# A nanobody against a Streptosporangiales acyl carrier protein

Target, an acyl carrier protein from Streptosporangiales: MAEPRLTYEELAEIVARCTGVTVEPAALEPPTVRFEELDVDSLGVLSIVAELERRHRLVLGPDAEDTTTPRELLNLVNDLAANGE

Starting nanobody, numbered sequentially along the chain: QVQLVETGGGLVQAGGSLRLSCAASGNTKGIIRMGWYRQAPGKQRELVAAITIGGSTNYADSVQGRFTISRDNAKNAVYLQMNSLTPEDTAVYFCNARRAGFPESGGPIDYWGQGTQVTVSS

Predicted structure:
């Protein structure tokens, strides 16, 4: 039974890998922090979404690229992982 | 399963306004887009307005400037404010929600409400 839980630690690693931007996991947690405030642009978000799709075997679709906060994206992934069985 | 319930339709005179509401229930986690489509008699269903998880909106050219879509994330609800209505806006309006999916299911899945009639008289 797969129970992958995306953590802010993993998300920070993915942000760094996909965009080159180093962030502390805690910097991703506030609900009001936007990717753009962390110097992650729309291409960066696209790359992060693609990596999450690969790691967690999801199809988020192009509308997920409009996610503006890391928390929103993390919640989306975890909600789907919990419901994917 | 996602269930969608539309309210707010009805009869209105040209130039008037209506506000449509749609509430999602059931397995609502993972919804990435909600919106409104409409279908007039003898025509194909067409997009009216959509709003994404990040708040980006998309409108049909024929309603741009007159209709406004909004979303209440806490309630999993979407609203369509329709102003300056004309008889050409007469149609059944359907709420739509798109849920992200998985490779084995073929990707995102669309869910539809039963529709609500909007009739604009001249």
């Amino acid at each position: 039974m797969a129970e992958p839980r995306l953590t802010y630690e993993e998300l920070a690693e993915i942000v760094a890998r996909c965009t080159g931007v180093t962030v502390e996991p805690a910097a991703l947690e506030p609900p009001t922090v936007r990717f753009e405030e962390l110097d992650v642009d729309s291409l960066g978000v696209l790359s992060i979404v693609a990596e999450l799709e690969r790691r967690h075997r999801l199809v988020l679709g192009p509308d997920a690229e409009d996610t503006t906060t890391p928390r929103e994206l993390l919640n989306l992934v975890n909600d789907l992982a919990a419901n994917g069985e | 399963q996602v269930q969608l319930v539309e309210t707010g339709g009805g009869l209105v005179q040209a130039g008037g306004s209506l506000r449509l509401s749609c509430a999602a229930s059931g397995n609502t986690k993972g919804i990435i887009r909600m919106g409104w489509y409409r279908q007039a008699p003898g025509k194909q269903r067409e997009l009216v307005a959509a709003i994404t998880i990040g708040g980006s909106t998309n409108y049909a050219d024929s309603v741009q400037g007159r209709f406004t879509i909004s979303r209440d994330n806490a309630k999993n609800a979407v609203y369509l404010q329709m102003n300056s209505l004309t008889p050409e806006d007469t149609a059944v309006y359907f709420c739509n929600a798109r849920r992200a999916g998985f490779p084995e299911s073929g990707g995102p899945i669309d869910y539809w409400g039963q529709g609500t009639q909007v009739t604009v008289s001249s």

All structures and binding outcomes here are computed, not measured.

## Around target D66 and L80

Let's talk about G54L. The binder's G54, in CDR2, lightly brushes target D66, T67, T68 and E72. The mutation is predicted to hurt binding badly, so the starting design remains the parent sequence. No reliable bound structure emerges; leucine is probably too bulky for the space.

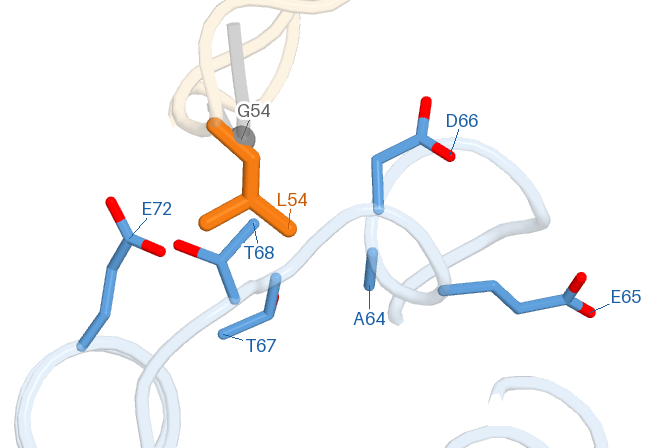
G54L laid onto the parent's pose near target D66, T67, T68 and E72, with the old side chain gray, the new one orange and target residues blue. In every panel, a dashed line is a polar contact in that particular model; the text counts only contacts that most of the models share.

R99T changes a CDR3 arginine that only grazes target L80 and N83. For predicted binding it is detrimental, and we drop it. The mutant has no dependable pose. Such faint contacts hardly explain the loss, though removing positive charge near an acidic target may contribute.

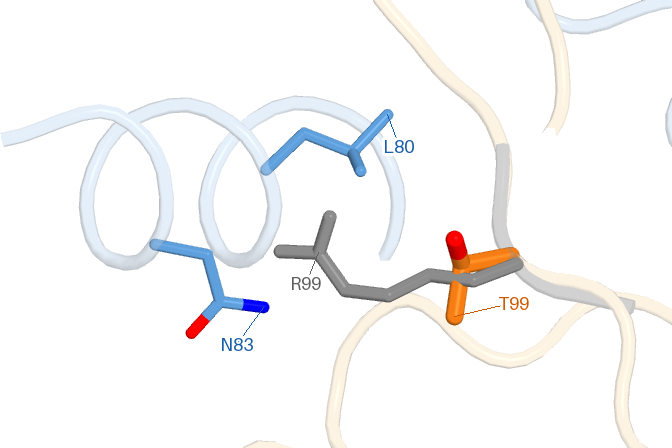
R99T beside target L80 and N83.

T52N replaces a CDR2 threonine that lies against target D63 and D66 and hydrogen-bonds to D66. Predicted affinity stands above that of the parent sequence, and T52N is carried forward. Asparagine keeps only the D63 contact, but the backbone of binder G54 and G55 now hydrogen-bonds to target D66, and binder I53 meets target T67. The gain seems to come from reseating the loop.

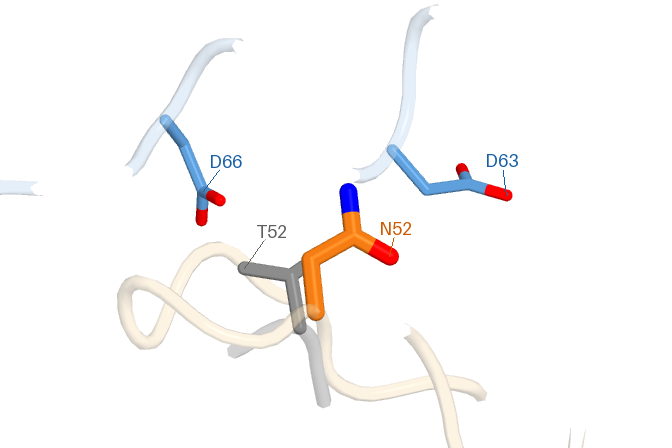
T52N with target D63 and D66.

G30D/I32L/I53T spans CDR1 and CDR2. G30 skims target L76, D79 and L80, I32 rests on target D63 and L76, and I53 on target A64, T67 and E72. The mutant is likely a far looser binder and is discarded. It finds no convincing pose. An aspartate near target D79 could be repelled, but the mutations cannot be separated.

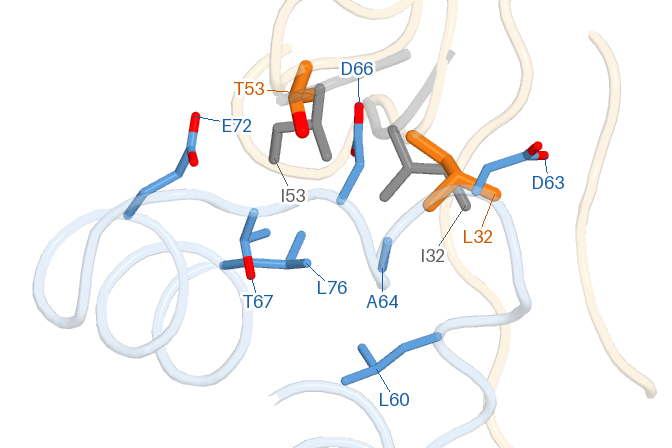
I32L and I53T laid onto the parent's pose near target D63, T67, E72 and L76.

## The target's R57–G61 loop and nearby surface

In G54S/P103V/P108L, the outgoing glycine hydrogen-bonds to target D66 through its backbone, P103 covers target R57, L58 and V59, and P108 touches V59. Bearing these mutations, the binder is predicted to bind more strongly, and it becomes the parent sequence.

S54 hydrogen-bonds to the backbone of target D66, and binder N52 also bonds to D66, although binder G55 and S56 lose their bonds there. V103 forms a backbone-to-backbone hydrogen bond with target R57, plausibly because valine has the amide hydrogen that proline lacks. L108 spreads over target V59 and G61. No one mutation can take the credit.

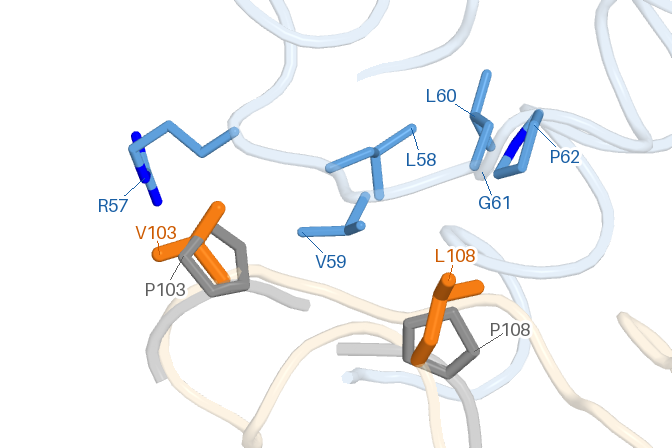
P103V and P108L along target R57 to P62.

G30L/R33D alters CDR1, where G30 is just within reach of target L76 and L80, and R33 leans on target D63. Honestly, the prediction looks like a big step backward, and neither is kept. No trustworthy complex forms. Leucine may crowd the target helix, or aspartate may repel target D63.

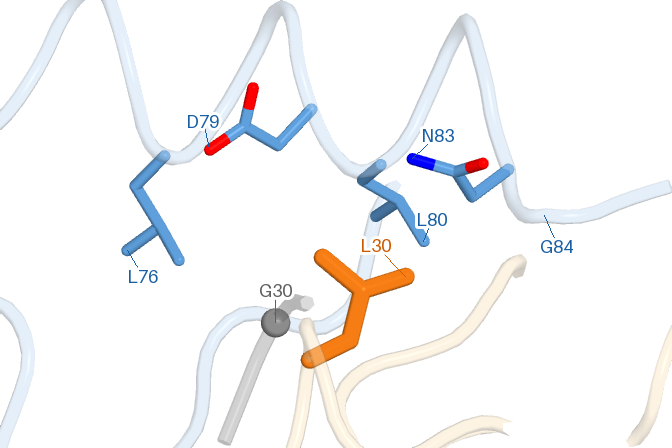
G30L near target L76, D79, L80 and N83.

Now take N27D, in which the CDR1 asparagine being replaced hydrogen-bonds to target N83. Predicted binding is essentially unchanged, and the parent sequence stays. Aspartate makes no lasting target contact, suggesting that this bond is worth little.

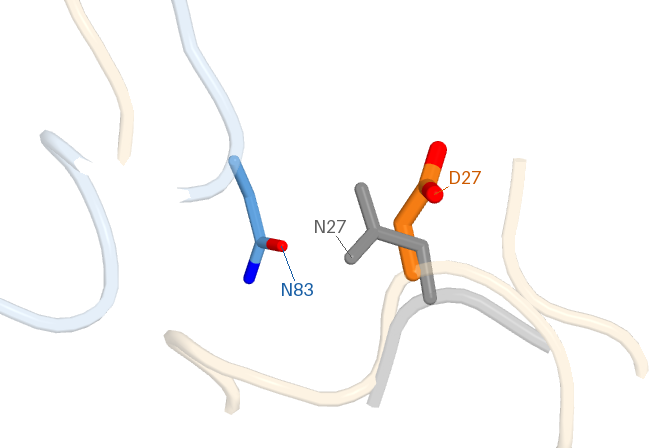
N27D beside target N83.

S56R replaces a CDR2 serine in only glancing contact with target D66. For predicted binding it is beneficial, and it joins the parent sequence. Arginine lies along target D66 and forms a salt bridge with it, while binder N52 gains a hydrogen bond to target D63. Charge pairing probably outweighs the loss of binder I53's contact with target E72 and binder S54's bond to D66.

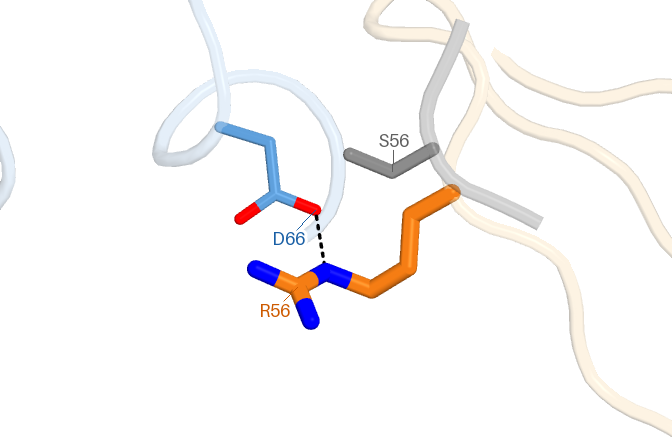
S56R with target D66.

V103I enlarges a residue that touches target R57 and L58 and bonds to the R57 backbone. Computed affinity is about level with the parent sequence, so valine stays. Isoleucine makes the same contacts, and its extra carbon apparently adds nothing.

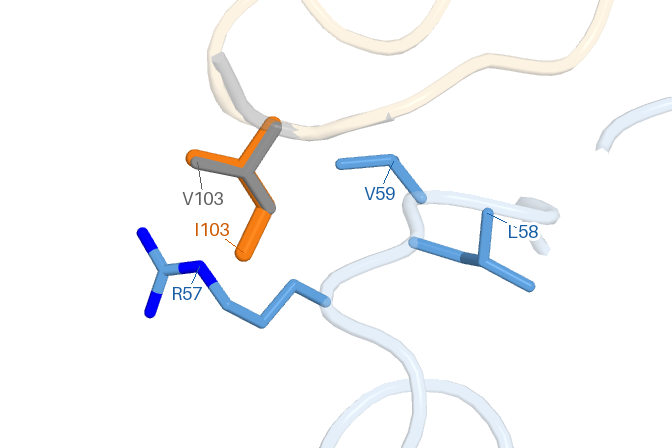
V103I against target R57, L58 and V59.

N52D/R56S/L108W changes the asparagine bonded to target D63 and D66, the arginine paired with D66, and the leucine over target V59 and G61. The binder is likely far looser, and the set is dropped. It cannot be placed with confidence. Adding an acid and removing a base beside the target's aspartates is a plausible cause, though tryptophan may also be too large.

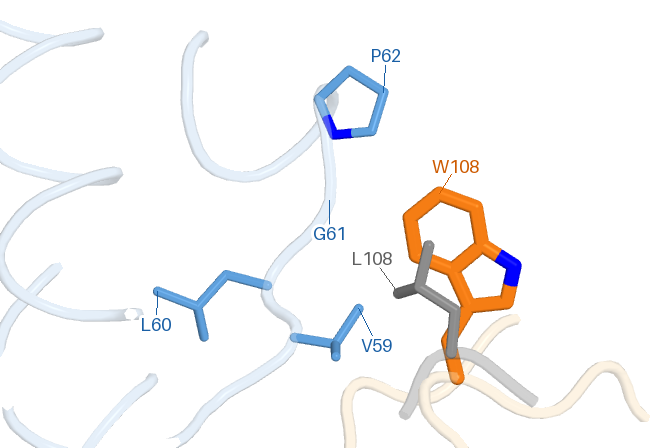
L108W near target V59 to P62.

## The target helix bearing L76 and D79

K29R/I53R replaces a lysine lying against target D79 and N83 and an isoleucine now only skirting target D63, T67, E72 and L76. With these mutations the binder is expected to bind more strongly, and both enter the parent sequence.

Both arginines form salt bridges with target D79; R29 keeps the lysine's contacts, and R53 also rests on target L76. Binder S54 gains a hydrogen bond to target E72, and binder N27 and R99 reach target E85. Arginine's long arm and broad charged head seem suited to an acid beside a leucine, though neither mutation is tested alone.

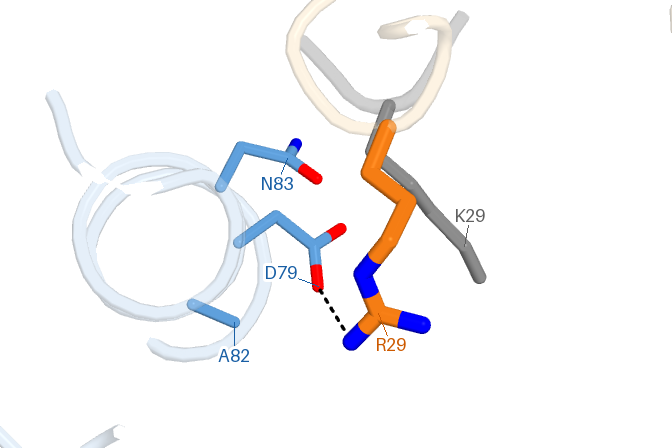
K29R with target D79, A82 and N83.

N52T/R53S/S105E changes N52, bonded to target D63 and D66, R53, engaging target L76 and D79, and S105, which grazes target E85. Frankly, the modelled mutant looks much worse, and we leave it. T52 touches target D63 without the hydrogen bonds, S53 merely brushes target E72, and E105 finds no stable partner. The lost polar pairings likely matter, and the added negative charge may too.

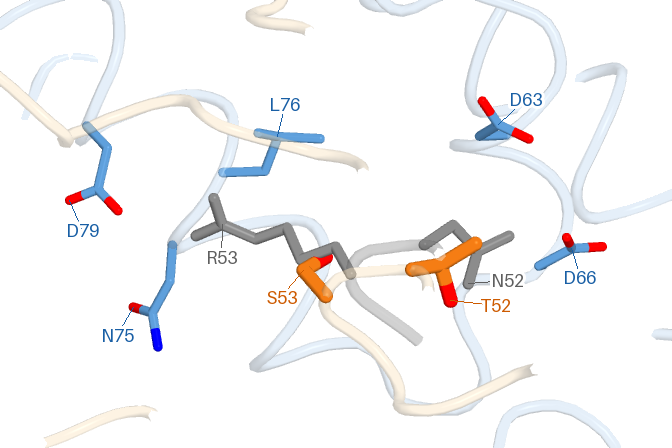
N52T and R53S near target D63, D66, L76 and D79.

Consider I32L/R53L/F102L. I32 sits on target D63 and L76, R53 on target L76 and D79, and F102 on target L58, L80 and E85. The combination is predicted to hurt binding greatly and is not kept. L32 shifts to target A64 while holding L76, L53 scarcely reaches target E72, and L102 retains only target L58. Leucine seemingly replaces neither the arginine's charge nor the ring's breadth, but the blame cannot be divided.

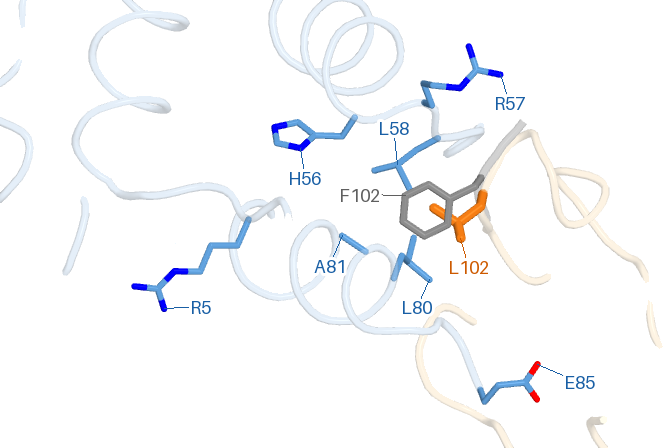
F102L near target R57, L58, L80 and E85.

## CDR3 and the contacts around it

G101L/F102T alters the glycine whose backbone bonds to that of target V59, and the phenylalanine spanning target L58, L80 and E85. For predicted binding this is severely detrimental, and the parent sequence stands. L101 keeps the backbone bond, but T102 only skims target R57 and L58. Binder A100 and V103 also lose target L60 and L58, respectively. Reduced hydrophobic burial is a likely cause, and leucine may strain the loop.

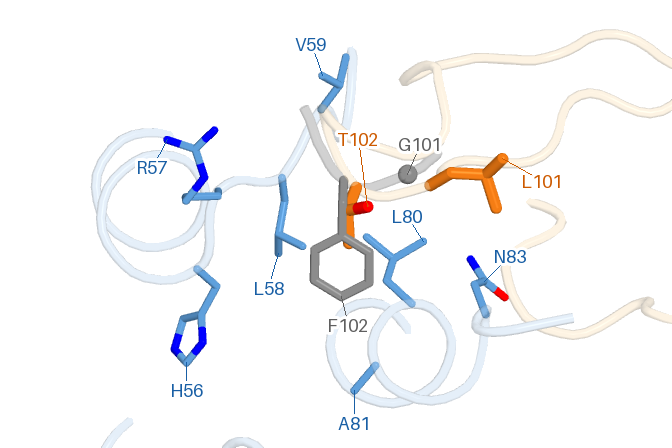
G101L and F102T near target R57, L58, V59 and L80.

R33S/R99Y removes R33 from against target D63 and R99 from its salt bridge with target E85. Predicted affinity falls far below the parent sequence, so both arginines stay. S33 hardly reaches target D63, Y99 hydrogen-bonds to target N83, and binder R29, I32 and V103 lose packing. As with R99T, lost positive charge may contribute.

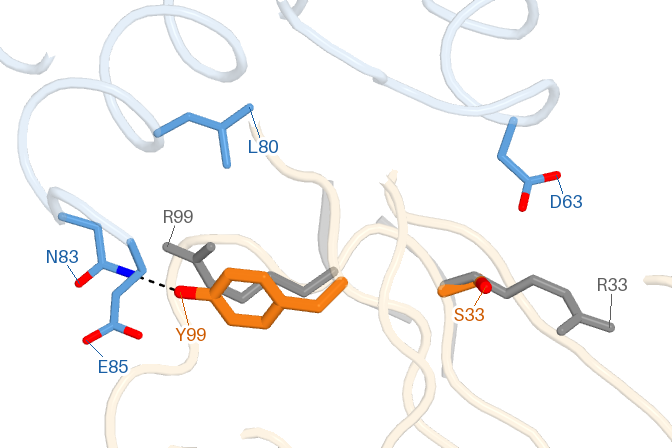
R33S and R99Y with target D63, L80, N83 and E85.

I32L/R53I revisits the isoleucine on target D63 and L76 and the arginine on target L76 and D79. The result is likely a much looser binder, which we set aside. L32 contacts target L60 and L76, while I53 makes only faint contacts and no salt bridge. Binder S54 loses its bond to target E72, and binder R56 its packing against target D66. Losing the arginine probably unseats CDR2, although I32L may share the blame.

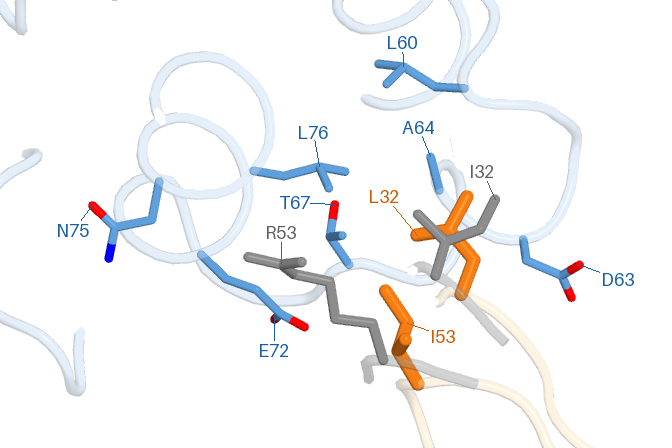
I32L and R53I near target L60, D63, E72 and L76.

A100S/E104D changes an alanine nestled against target L60 and L80 and a glutamate salt-bridged to target R57. This binder is predicted to bind with about the same strength, and the parent sequence is retained. S100 keeps the packing and adds a hydrogen bond to the target L60 backbone, and D104 keeps the bridge. Binder N27 and R99 let go of target E85, so those contacts may be minor, or offset by the new bond.

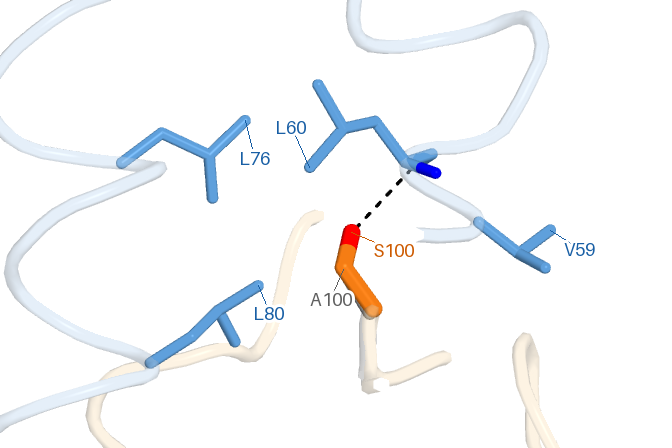
A100S with target V59, L60, L76 and L80.

## CDR2 between target D66 and D79

R53N/G107N pairs a change to the arginine on target L76 and D79 with one to a CDR3 glycine that grazes target V59. Honestly, the prediction is a large step backward, and neither is adopted. N53 has no persistent contact, N107 still only grazes target V59, and binder N27 and R99 again release target E85. The missing D79 salt bridge is the likeliest cause, though an effect of G107N on loop shape is possible.

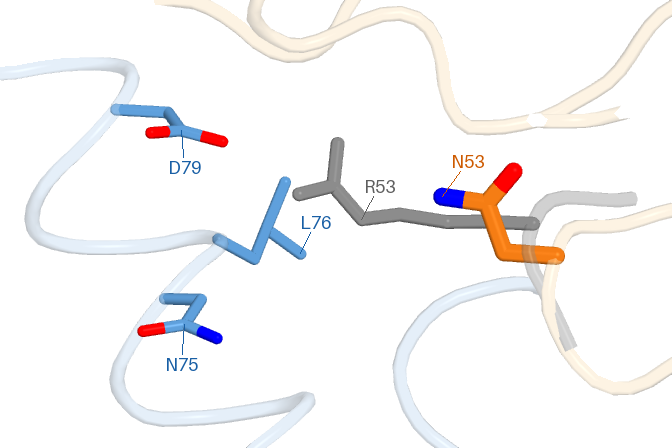
R53N near target N75, L76 and D79.

Let's talk about S54T. The serine lies against target D66 and hydrogen-bonds to its backbone and to target E72. The mutation is predicted to hurt binding, so serine stays. Threonine still touches D66 but loses those bonds, and binder N27 and R99 slip off target E85. The extra methyl probably displaces the hydroxyl in a site that also seemed too tight for leucine.

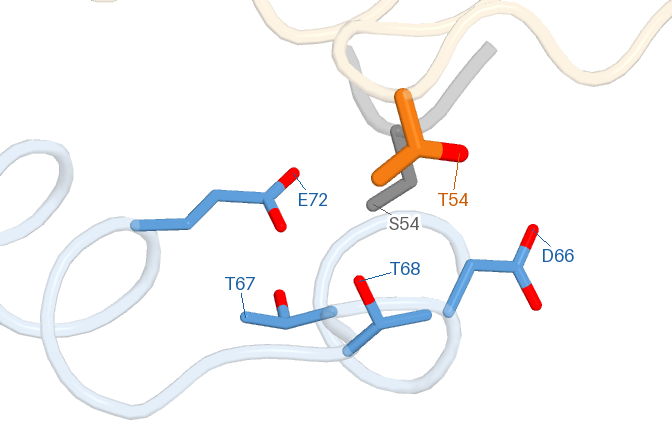
S54T with target D66, T67, T68 and E72.

## What this target wants from a binder

The best design carries K29R/T52N/I53R/G54S/S56R/P103V/P108L. It is predicted to bind far better than the start, with a confidently modelled interface.

Final sequence: QVQLVETGGGLVQAGGSLRLSCAASGNTRGIIRMGWYRQAPGKQRELVAAINRSGRTNYADSVQGRFTISRDNAKNAVYLQMNSLTPEDTAVYFCNARRAGFVESGGLIDYWGQGTQVTVSS

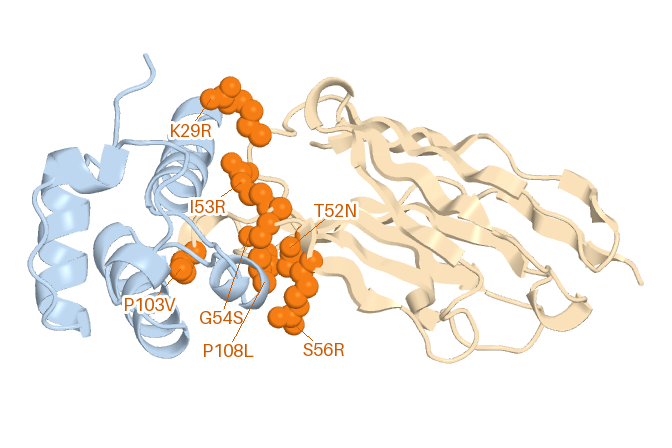
The final complex, with the target pale blue, the binder pale orange and side chains that differ from the start as orange spheres.

The predictions favor positive charge and hydrogen-bond donors facing the target's acids. Binder R29 and R53 pair with target D79, and binder R56 with target D66. Asparagine at binder position 52 serves target D63 and D66, while position 54 does best with a small serine reaching D66 and E72. Binder R33 and R99 appear worth keeping.

They also favor hydrophobic cover from CDR3: a broad ring at binder position 102 over target L58 and L80, a small residue at 100 against target L60 and L80, and leucine at 108 over target V59. Binder G101 and valine or isoleucine at 103 make backbone bonds to the target loop. Either acid at binder position 104 pairs with target R57, and position 27 tolerates aspartate.

The predictions argue against leucine or threonine at binder position 54. On evidence from combined mutations only, they also discourage acids at binder positions 30, 33 and 52, replacing G30 or I32, giving up R53, and shrinking F102.